Student: A lysine in one of the target's loops has an antibody's heavy-chain loops gathered around it. The target is the Fic-like C-terminal domain-containing protein (Fic meaning filamentation induced by cAMP), possibly just one domain of it: MKKKEVTPKVKRLLSVITGDHSRNELQQILSLKDADHFRKTYLLPAIKTGCLEMTRPDKPKSRLQKYRLTVEG

The starting Fv has a heavy chain, HC, and a light chain, LC, each numbered sequentially: VH: EVQLVESGGGLVQPGGSLRLSCAASGFDLDDETIHWVRQAPGKGLEWVASIFALIDKISYADSVKGRFTISADTSKNTAYLQMNSLRAEDTAVYYCARDTDWSDDPVDYSGFAYWGQGTLVTVSS VL: DIQMTQSPSSLSASVGDRVTITCRASQSIGNYLAWYQQKPGSAPSLLIYSASTLQSGVPSRFSGSRSGTDFTLTISSLQPEDFATYYCQQDLSSSSITFGQGTKVEIK

Backbone model:
């Protein structure tokens, strides 16, 4: 199943995206200190909604990974 | 603690079907890629299939395409391997495995850091 | 498909010896290579990932290196507990993952 409800935290993340961003850039923009919290509460849920996508979905944890809004987001 | 526990192996006749389960604990299955790897008795390791449930990305080895289906039930934190049209050459211990941990630094990674203990599938008349 | 040619298929060595095992990839895979140890009756255990990074808890006598498409696992001083079969694995893409054939290390 592709879609999940959009939480306020996911909405906040989506609102700051203006292109392709690394995971660390997005975490810094949101001023979040805990990488696990950012990933579990913001990043991965945003991808689950279908509004955010990986540029390298074949290697999710790649150091070259970037995240961008989909047409839906 | 990350754990993977396979189940569902057994003896089955050629042409038969079997469903393997990989129960995960210590992490959310959605967040990780799960792999099935098999090892025929006395032989090497062979990758079978992978699923990254978060984005529904699924891949199969050519040797099993059209016969095996990998899936995940995130409410049970469990991945499955449905094996149909089984052949003698599918006899193996089947392991589930997970990628290495997410890094705080954006580093390349490879390899499967977590493995279950395996479940034996024997396809024999 | 990316083939991984592992050599030797087996070797015998004495405790304290330096042991090297090689894998050659049929095409460029960058650093997307892992090394595993497998003891009889057990699942594989990750030793090295990203070609040269030591997995947590693995003794420092294990090391990995890369030269182009040639990869090497080195055990600097073989110990009795290192009797096992070793596999390399490429995972450049999650859509095609391959293992080497394995190297059985016997302590003599």
């Amino acid at each position: 199943m592709k879609k999940k409800e959009v939480t306020p935290k996911v909405k906040r993340l989506l609102s700051v995206i203006t292109g392709d961003h690394s995971r660390n850039e997005l975490q810094q923009i949101l001023s979040l200190k805990d990488a696990d919290h950012f990933r579990k509460t913001y990043l991965l849920p945003a991808i689950k909604t279908g509004c955010l996508e990986m540029t390298r979905p074949d290697k999710p944890k790649s150091r070259l990974q970037k995240y961008r809004l989909t047409v839906e987001g | 603690e990350v754990q993977l526990v396979e189940s569902g192996g057994g003896l089955v006749q050629p042409g038969g079907s079997l469903r393997l389960s990989c129960a995960a604990s210590g992490f959310d299955l959605d967040d990780e890629t799960i792999h099935w790897v098999r090892q025929a008795p006395g032989k090497g390791l062979e990758w079978v299939a992978s699923i990254f449930a978060l984005i529904d990305k699924i891949s199969y080895a050519d040797s099993v395409k059209g016969r095996f289906t990998i899936s995940a039930d995130t409410s049970k934190n469990t991945a499955y391997l449905q094996m149909n049209s089984l052949r003698a050459e599918d006899t193996a211990v089947y392991y589930c495995a997970r990628d290495t941990d997410w890094s705080d630094d954006p580093v390349d990674y490879s390899g499967f850091a977590y493995w279950g203990q395996g479940t034996l599938v024997t396809v024999s008349s | 498909d990316i083939q991984m040619t592992q050599s030797p298929s087996s070797l015998s060595a004495s405790v304290g010896d330096r042991v090297t095992i090689t894998c050659r990839a049929s095409q460029s895979i960058g650093n997307y290579l892992a090394w595993y140890q497998q003891k009889p009756g057990s699942a594989p255990s990750l030793l090295i990932y990203s070609a040269s990074t030591l997995q947590s808890g693995v003794p420092s006598r294990f090391s990995g290196s890369r030269s182009g498409t040639d990869f090497t696992l080195t055990i600097s001083s073989l110990q009795p507990e290192d009797f096992a079969t070793y596999y390399c694995q490429q995972d450049l893409s999650s859509s095609s993952i391959t293992f080497g054939q394995g190297t059985k290390v016997e302590i003599k």

What surrounds that lysine?

Tutor: It is Lys61, and it shares its loop with Pro57, Asp58, Lys59, Pro60 and Arg63. Nearby helices contribute Arg23, Arg39, Leu44, Ile47 and Lys48. All structures and outcomes here are predicted, not measured. Binder residues always carry HC or LC, the rest are the target's, and the parent is the best design so far.

Student: What happens with HC Ile55Tyr in CDR-H2 and HC Asp104Glu in CDR-H3?

Tutor: The variant ranks worse. HC Ile55 rests against Pro57 in the parent, while HC Asp104 only grazes the target. The new pose is uncertain, so crowding by tyrosine is only a guess.

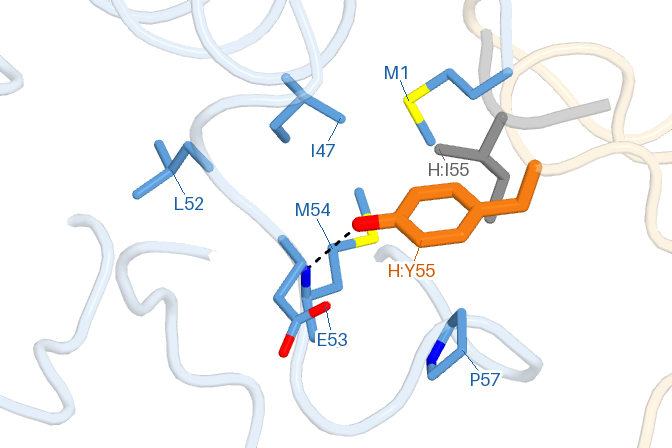
HC Ile55Tyr near Met54 and Pro57, with the old side chain gray, the new one orange and target residues blue. Only one of the repeated predictions is pictured each time, with dashes for its possible hydrogen bonds; a bond that most other predictions lack is treated as absent in the text.

Student: And HC Ile55Trp with LC Ser95His in CDR-L3?

Tutor: Predicted affinity decreases sharply, again without a reliable pose. LC Ser95 has little contact to lose. Both aromatic replacements for HC Ile55 suggest limited room beside Pro57, though neither comes alone.

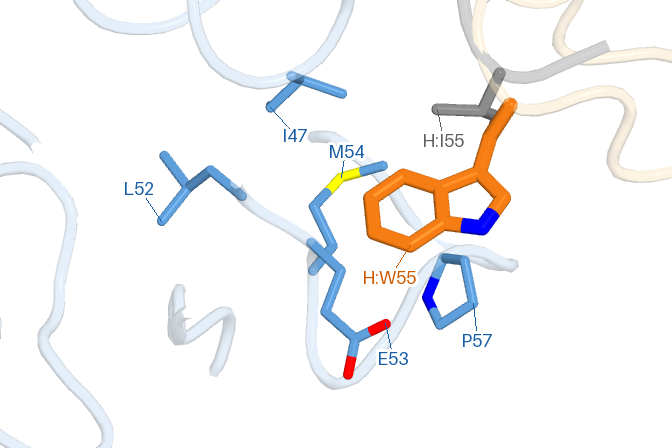
HC Ile55Trp near Ile47, Met54 and Pro57.

Student: How about HC Glu32Lys in CDR-H1, HC Leu54Asn in CDR-H2 and LC Ser94Lys in CDR-L3?

Tutor: That ranks far worse, with no trustworthy pose. In the parent, HC Glu32 forms a salt bridge with Lys61, HC Leu54 nestles against Leu44, Ile47 and Lys48, and LC Ser94 hydrogen-bonds to Asp58. Reversing a charge and making a hydrophobic contact polar could both hurt.

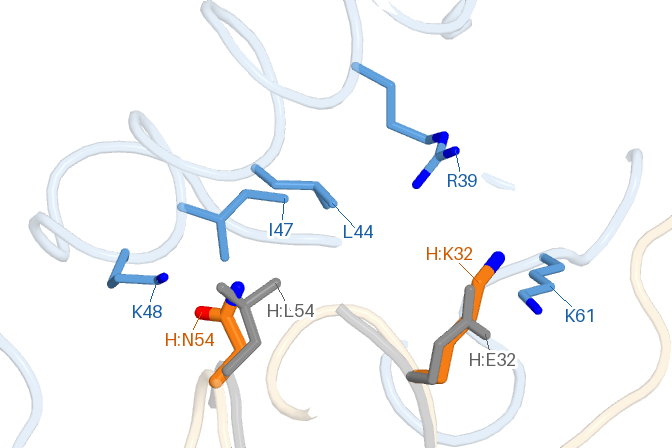
HC Leu54Asn and HC Glu32Lys, laid onto the parent's pose, with Leu44, Ile47, Lys48 and Lys61.

Student: Within CDR-H3, what do HC Asp101Thr and HC Tyr109Glu do?

Tutor: Predicted affinity is about unchanged. HC position 101 stays marginal. The glutamate only brushes Lys61, where the tyrosine lay against it, and HC Trp102 gains contact with Pro60. The ring seems dispensable.

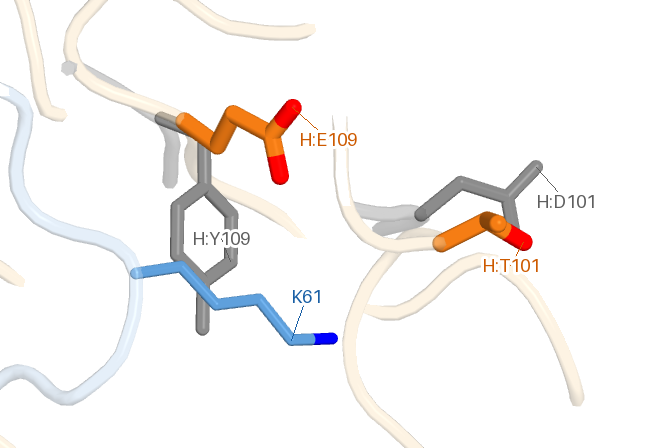
HC Tyr109Glu and HC Asp101Thr beside Lys61.

Student: What of HC Ser103Gly and HC Ser110Thr in the same loop?

Tutor: This variant ranks better and becomes the parent. Glycine keeps the backbone hydrogen bond to Arg23, and neither residue at HC position 110 steadily touches the target. Elsewhere, HC Asp31 pairs with Lys48 and HC Trp102 reaches Pro60. Glycine may let the loop settle more comfortably.

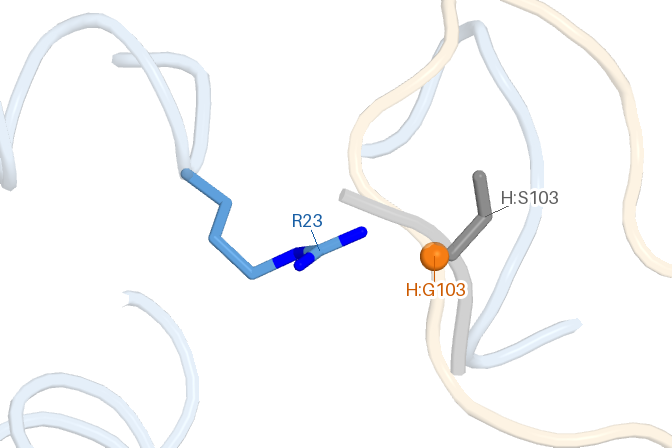
HC Ser103Gly beside Arg23.

Student: Suppose we combine HC Trp102Ile, HC Tyr109Trp and LC Ser95Arg?

Tutor: Predicted affinity decreases steeply. HC Trp102 spans Arg23, Arg39, Leu44, Pro60 and Lys61, whereas isoleucine reaches only Lys61, and the HC Gly103 bond to Arg23 disappears. HC Trp109 shifts to Lys59 and LC Arg95 gains a salt bridge with Asp58, but these apparently cannot compensate.

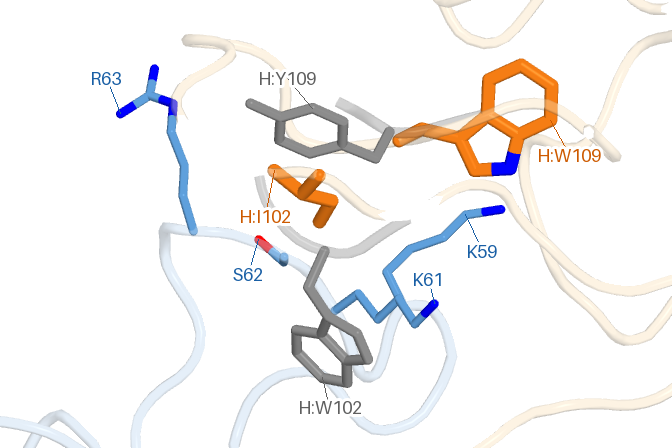
HC Trp102Ile and HC Tyr109Trp near Lys59, Lys61 and Arg63, with the parent laid onto the new pose.

Student: And HC Phe52Leu in CDR-H2, with HC Trp102Asp and HC Tyr109Gln?

Tutor: The result ranks far worse, and its placement is unreliable. The swaps remove the ring that covers Met54 and Pro60, along with the rings against Lys61. Lost nonpolar surface is a plausible cause.

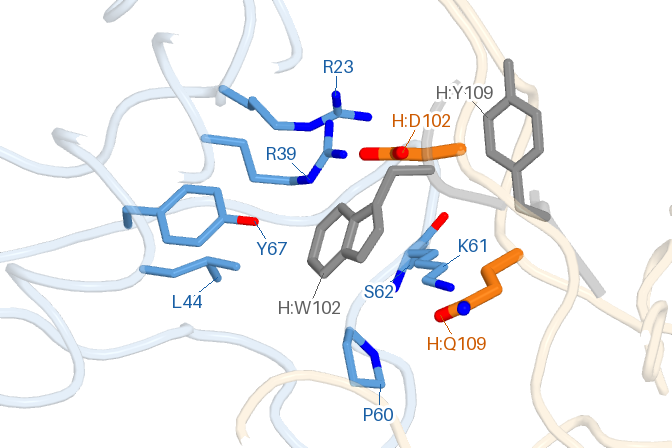
HC Trp102Asp and HC Tyr109Gln, laid onto the parent's pose, near Arg39, Pro60 and Lys61.

Student: What comes of HC Asp101Ser with HC Gly103Arg?

Tutor: Predicted affinity decreases greatly, and no dependable pose emerges. HC Asp101 hardly meets Lys61, and its earlier replacement was tolerated. That casts suspicion on the arginine, which puts bulk and positive charge where the backbone meets Arg23.

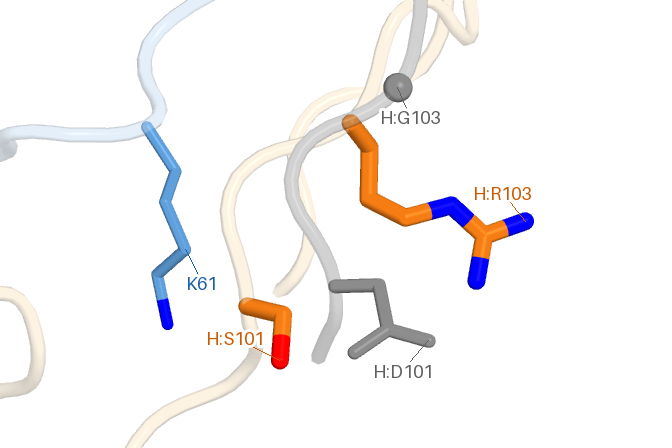
HC Gly103Arg and HC Asp101Ser, with Lys61.

Student: How do HC Asp56Phe in CDR-H2 and HC Trp102Arg fare?

Tutor: They rank far worse. HC Asp56 just skims Met1, and phenylalanine finds no stable partner. HC Arg102 still lies against Arg39 and Lys61, but brings like charge close to both and gives up the tryptophan's other contacts. The HC Gly103 bond to Arg23 goes too.

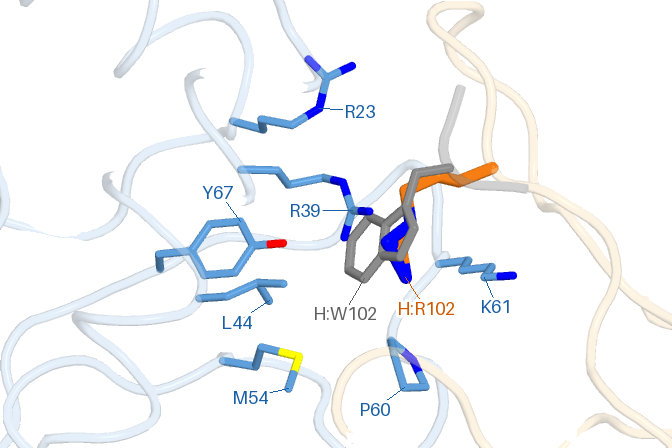
HC Trp102Arg among Arg23, Arg39, Leu44, Pro60 and Lys61.

Student: What about HC Asp99Asn and HC Tyr109Phe, both in CDR-H3?

Tutor: The ranking holds roughly level. HC position 99 stays peripheral, and phenylalanine loses the tyrosine's hold on Lys61. HC Val107 gains a backbone hydrogen bond with Lys61, while LC Ser94 loses one to the Asp58 backbone, so the changes may cancel.

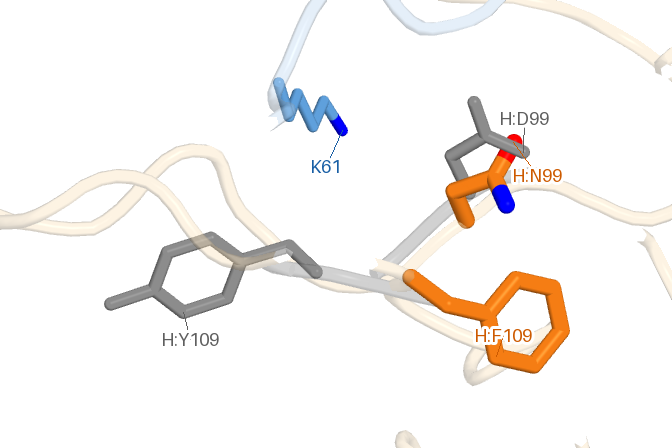
HC Tyr109Phe and HC Asp99Asn beside Lys61.

Student: Take HC Lys57Tyr in CDR-H2, HC Val107Ser in CDR-H3 and LC Thr53Ser in CDR-L2. What follows?

Tutor: Predicted affinity increases, and the swaps carry forward. Tyrosine gives up the lysine's salt bridge to Asp58 but lies across both Pro57 and Asp58; aromatic faces often suit proline. HC Ser107 makes backbone hydrogen bonds with Lys61 and Arg63, which valine scarcely reached. LC position 53 stays out of contact, and HC Asp31 loses its bridge to Lys48.

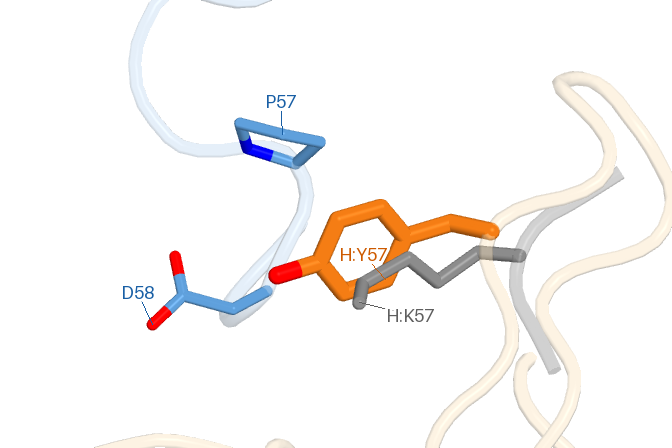
HC Lys57Tyr beside Pro57 and Asp58.

Student: Then HC Ser107Gly, LC Tyr32Glu in CDR-L1 and LC Ser53Thr?

Tutor: This ranks better and is the new parent. LC Glu32 replaces the ring's contact with Lys59 by a salt bridge, which suits this basic loop and may explain the gain. HC Gly107 keeps the backbone bond with Arg63 but not Lys61. LC position 53 returns to threonine, still without contact.

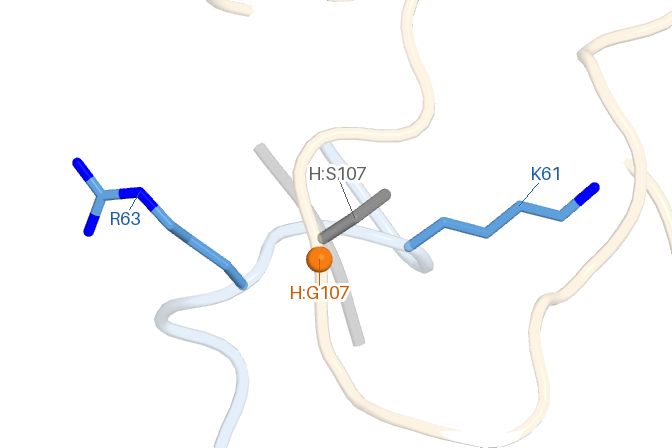
HC Ser107Gly beside Lys61 and Arg63.

Student: What is the effect of HC Gly107Arg and HC Asp108Asn, with LC Asp91Ser in CDR-L3?

Tutor: Predicted affinity decreases. The arginine loses the backbone bond with Arg63. HC Asn108 hydrogen-bonds to Ser62 and the Arg63 backbone, and LC Ser91 keeps its backbone bond to Lys59, but the aspartates' salt bridges to Arg63 and Lys59 vanish. A more positive binder probably matches this surface less well.

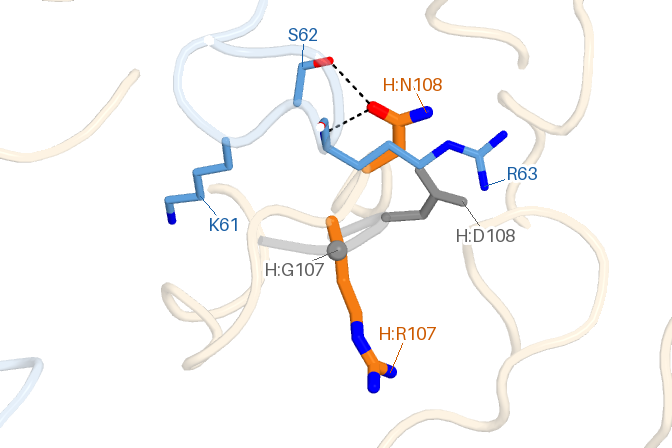
HC Asp108Asn and HC Gly107Arg near Lys61, Ser62 and Arg63.

Student: And HC Asp31Val in CDR-H1, with HC Gly103Lys and HC Asp104Met?

Tutor: It ranks worse. Valine still meets Leu44 and lysine keeps the backbone bond to Arg23. Methionine avoids the aspartate's like-charge approach to Asp36 but loosens contact with Ala35. HC Trp102 also leaves Pro60, and neighboring backbone bonds break. Added bulk and a more positive charge may unsettle CDR-H3.

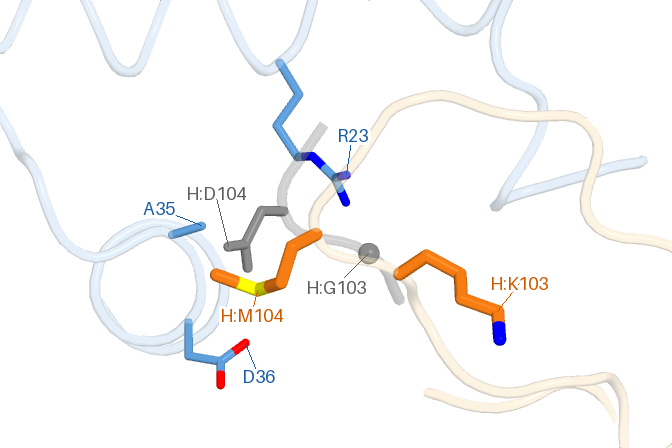
HC Asp104Met and HC Gly103Lys near Arg23, Ala35 and Asp36.

Student: Where do HC Asp105Ser, HC Tyr109Asp and LC Ser94Asn lead?

Tutor: To an increase in predicted affinity, so all are kept. LC Asn94 preserves the hydrogen bonds to the Asp58 backbone and fits more closely against that residue. However, HC Ser105 gives up bonds to Arg23 and Asn24, HC Asp109 leaves Lys61, and HC Asp108 loses its bridge to Arg63. The contacts do not readily explain this gain.

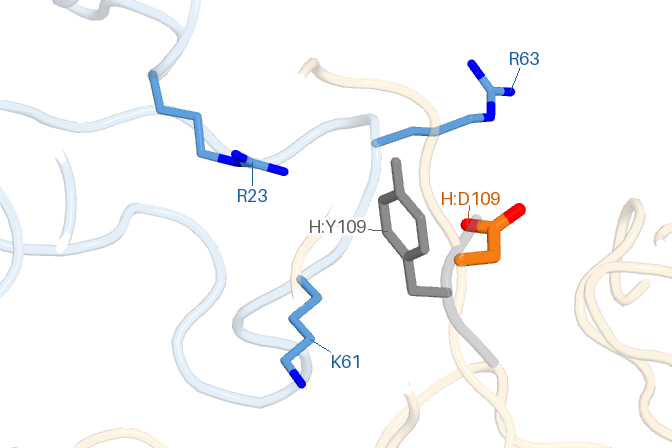
HC Tyr109Asp near Arg23, Lys61 and Arg63.

Student: How about HC Asp31Glu, HC Asp99Asn and HC Asp109Glu?

Tutor: Predicted affinity stays about the same, and the parent remains. HC Glu31 still meets Leu44, while HC Asn99 slackens contact with Lys61. HC Glu109 reaches Lys59 and Lys61 through hydrogen bonds, and HC Asp108 regains its bridge to Arg63. Extra contacts need not improve a design.

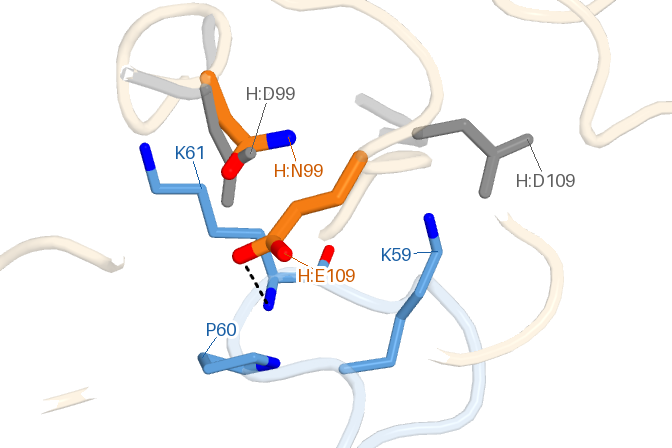
HC Asp109Glu and HC Asp99Asn near Lys59, Pro60 and Lys61, with the parent laid onto the new pose.

Student: What happens with HC Leu54Asn, HC Tyr57Ser and LC Leu92Pro in CDR-L3?

Tutor: That variant ranks far worse. Asparagine withdraws from the Leu44, Ile47 and Lys48 patch, and serine trades the ring's broad contact for a hydrogen bond to the Pro57 backbone. LC Pro92 stays marginal itself but may distort its loop, since LC Ser93 and LC Asn94 each lose a bond to Asp58.

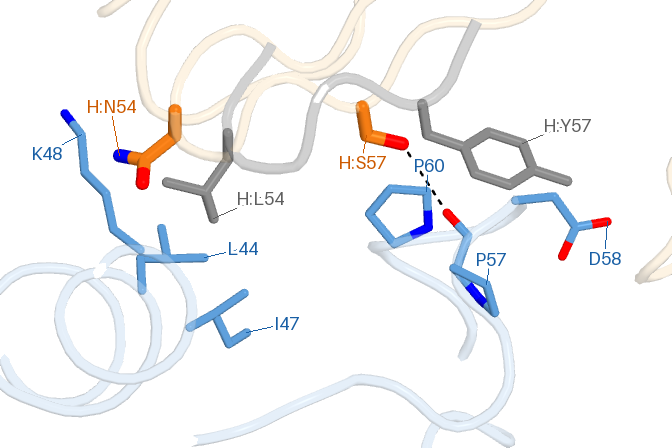
HC Leu54Asn and HC Tyr57Ser near Leu44, Ile47, Lys48, Pro57 and Asp58.

Student: Which design is best overall?

Tutor: The one carrying HC Lys57Tyr, HC Ser103Gly, HC Asp105Ser, HC Val107Gly, HC Tyr109Asp, HC Ser110Thr, LC Tyr32Glu and LC Ser94Asn. It ranks far better than the start, with a confidently predicted interface: VH: EVQLVESGGGLVQPGGSLRLSCAASGFDLDDETIHWVRQAPGKGLEWVASIFALIDYISYADSVKGRFTISADTSKNTAYLQMNSLRAEDTAVYYCARDTDWGDSPGDDTGFAYWGQGTLVTVSS VL: DIQMTQSPSSLSASVGDRVTITCRASQSIGNELAWYQQKPGSAPSLLIYSASTLQSGVPSRFSGSRSGTDFTLTISSLQPEDFATYYCQQDLSNSSITFGQGTKVEIK

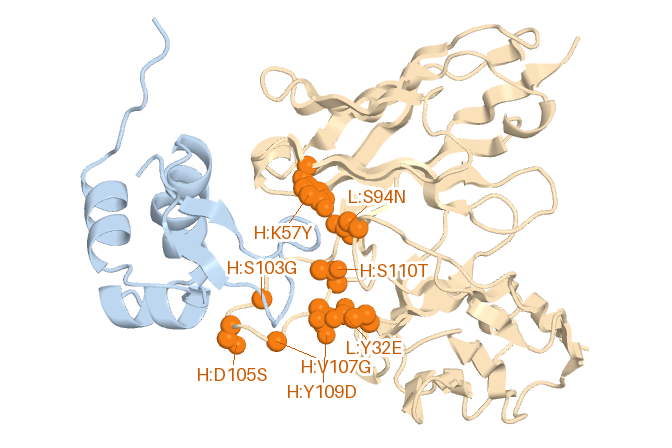
The final complex, with the target pale blue, the binder pale orange and side chains that differ from the start as orange spheres.

Student: So what does this target want from a binder?

Tutor: Swaps always come in groups, so lessons about single positions are inferences. The predictions favor a nonpolar core: HC Trp102 across Arg39, Leu44, Pro60 and Lys61, HC Phe52 on Met54 and Pro60, HC Leu54 on the helical patch, and HC Ile55 and HC Tyr57 at Pro57.

Around that core, they favor acids facing lysines: HC Asp30 at Lys48, HC Glu32 at Lys61 and LC Asp91 at Lys59. LC Glu32 arrives with an improvement, though its bridge is not evident in the final model. Small polar residues at LC positions 93 and 94 suit Asp58, and small residues suit HC positions 103 and 107. HC position 109 tolerates an acid and needs no ring.

The predictions disfavor bulky aromatics at HC position 55, replacing the core with smaller or charged residues, and adding arginine or lysine to CDR-H3, which faces an already positive surface.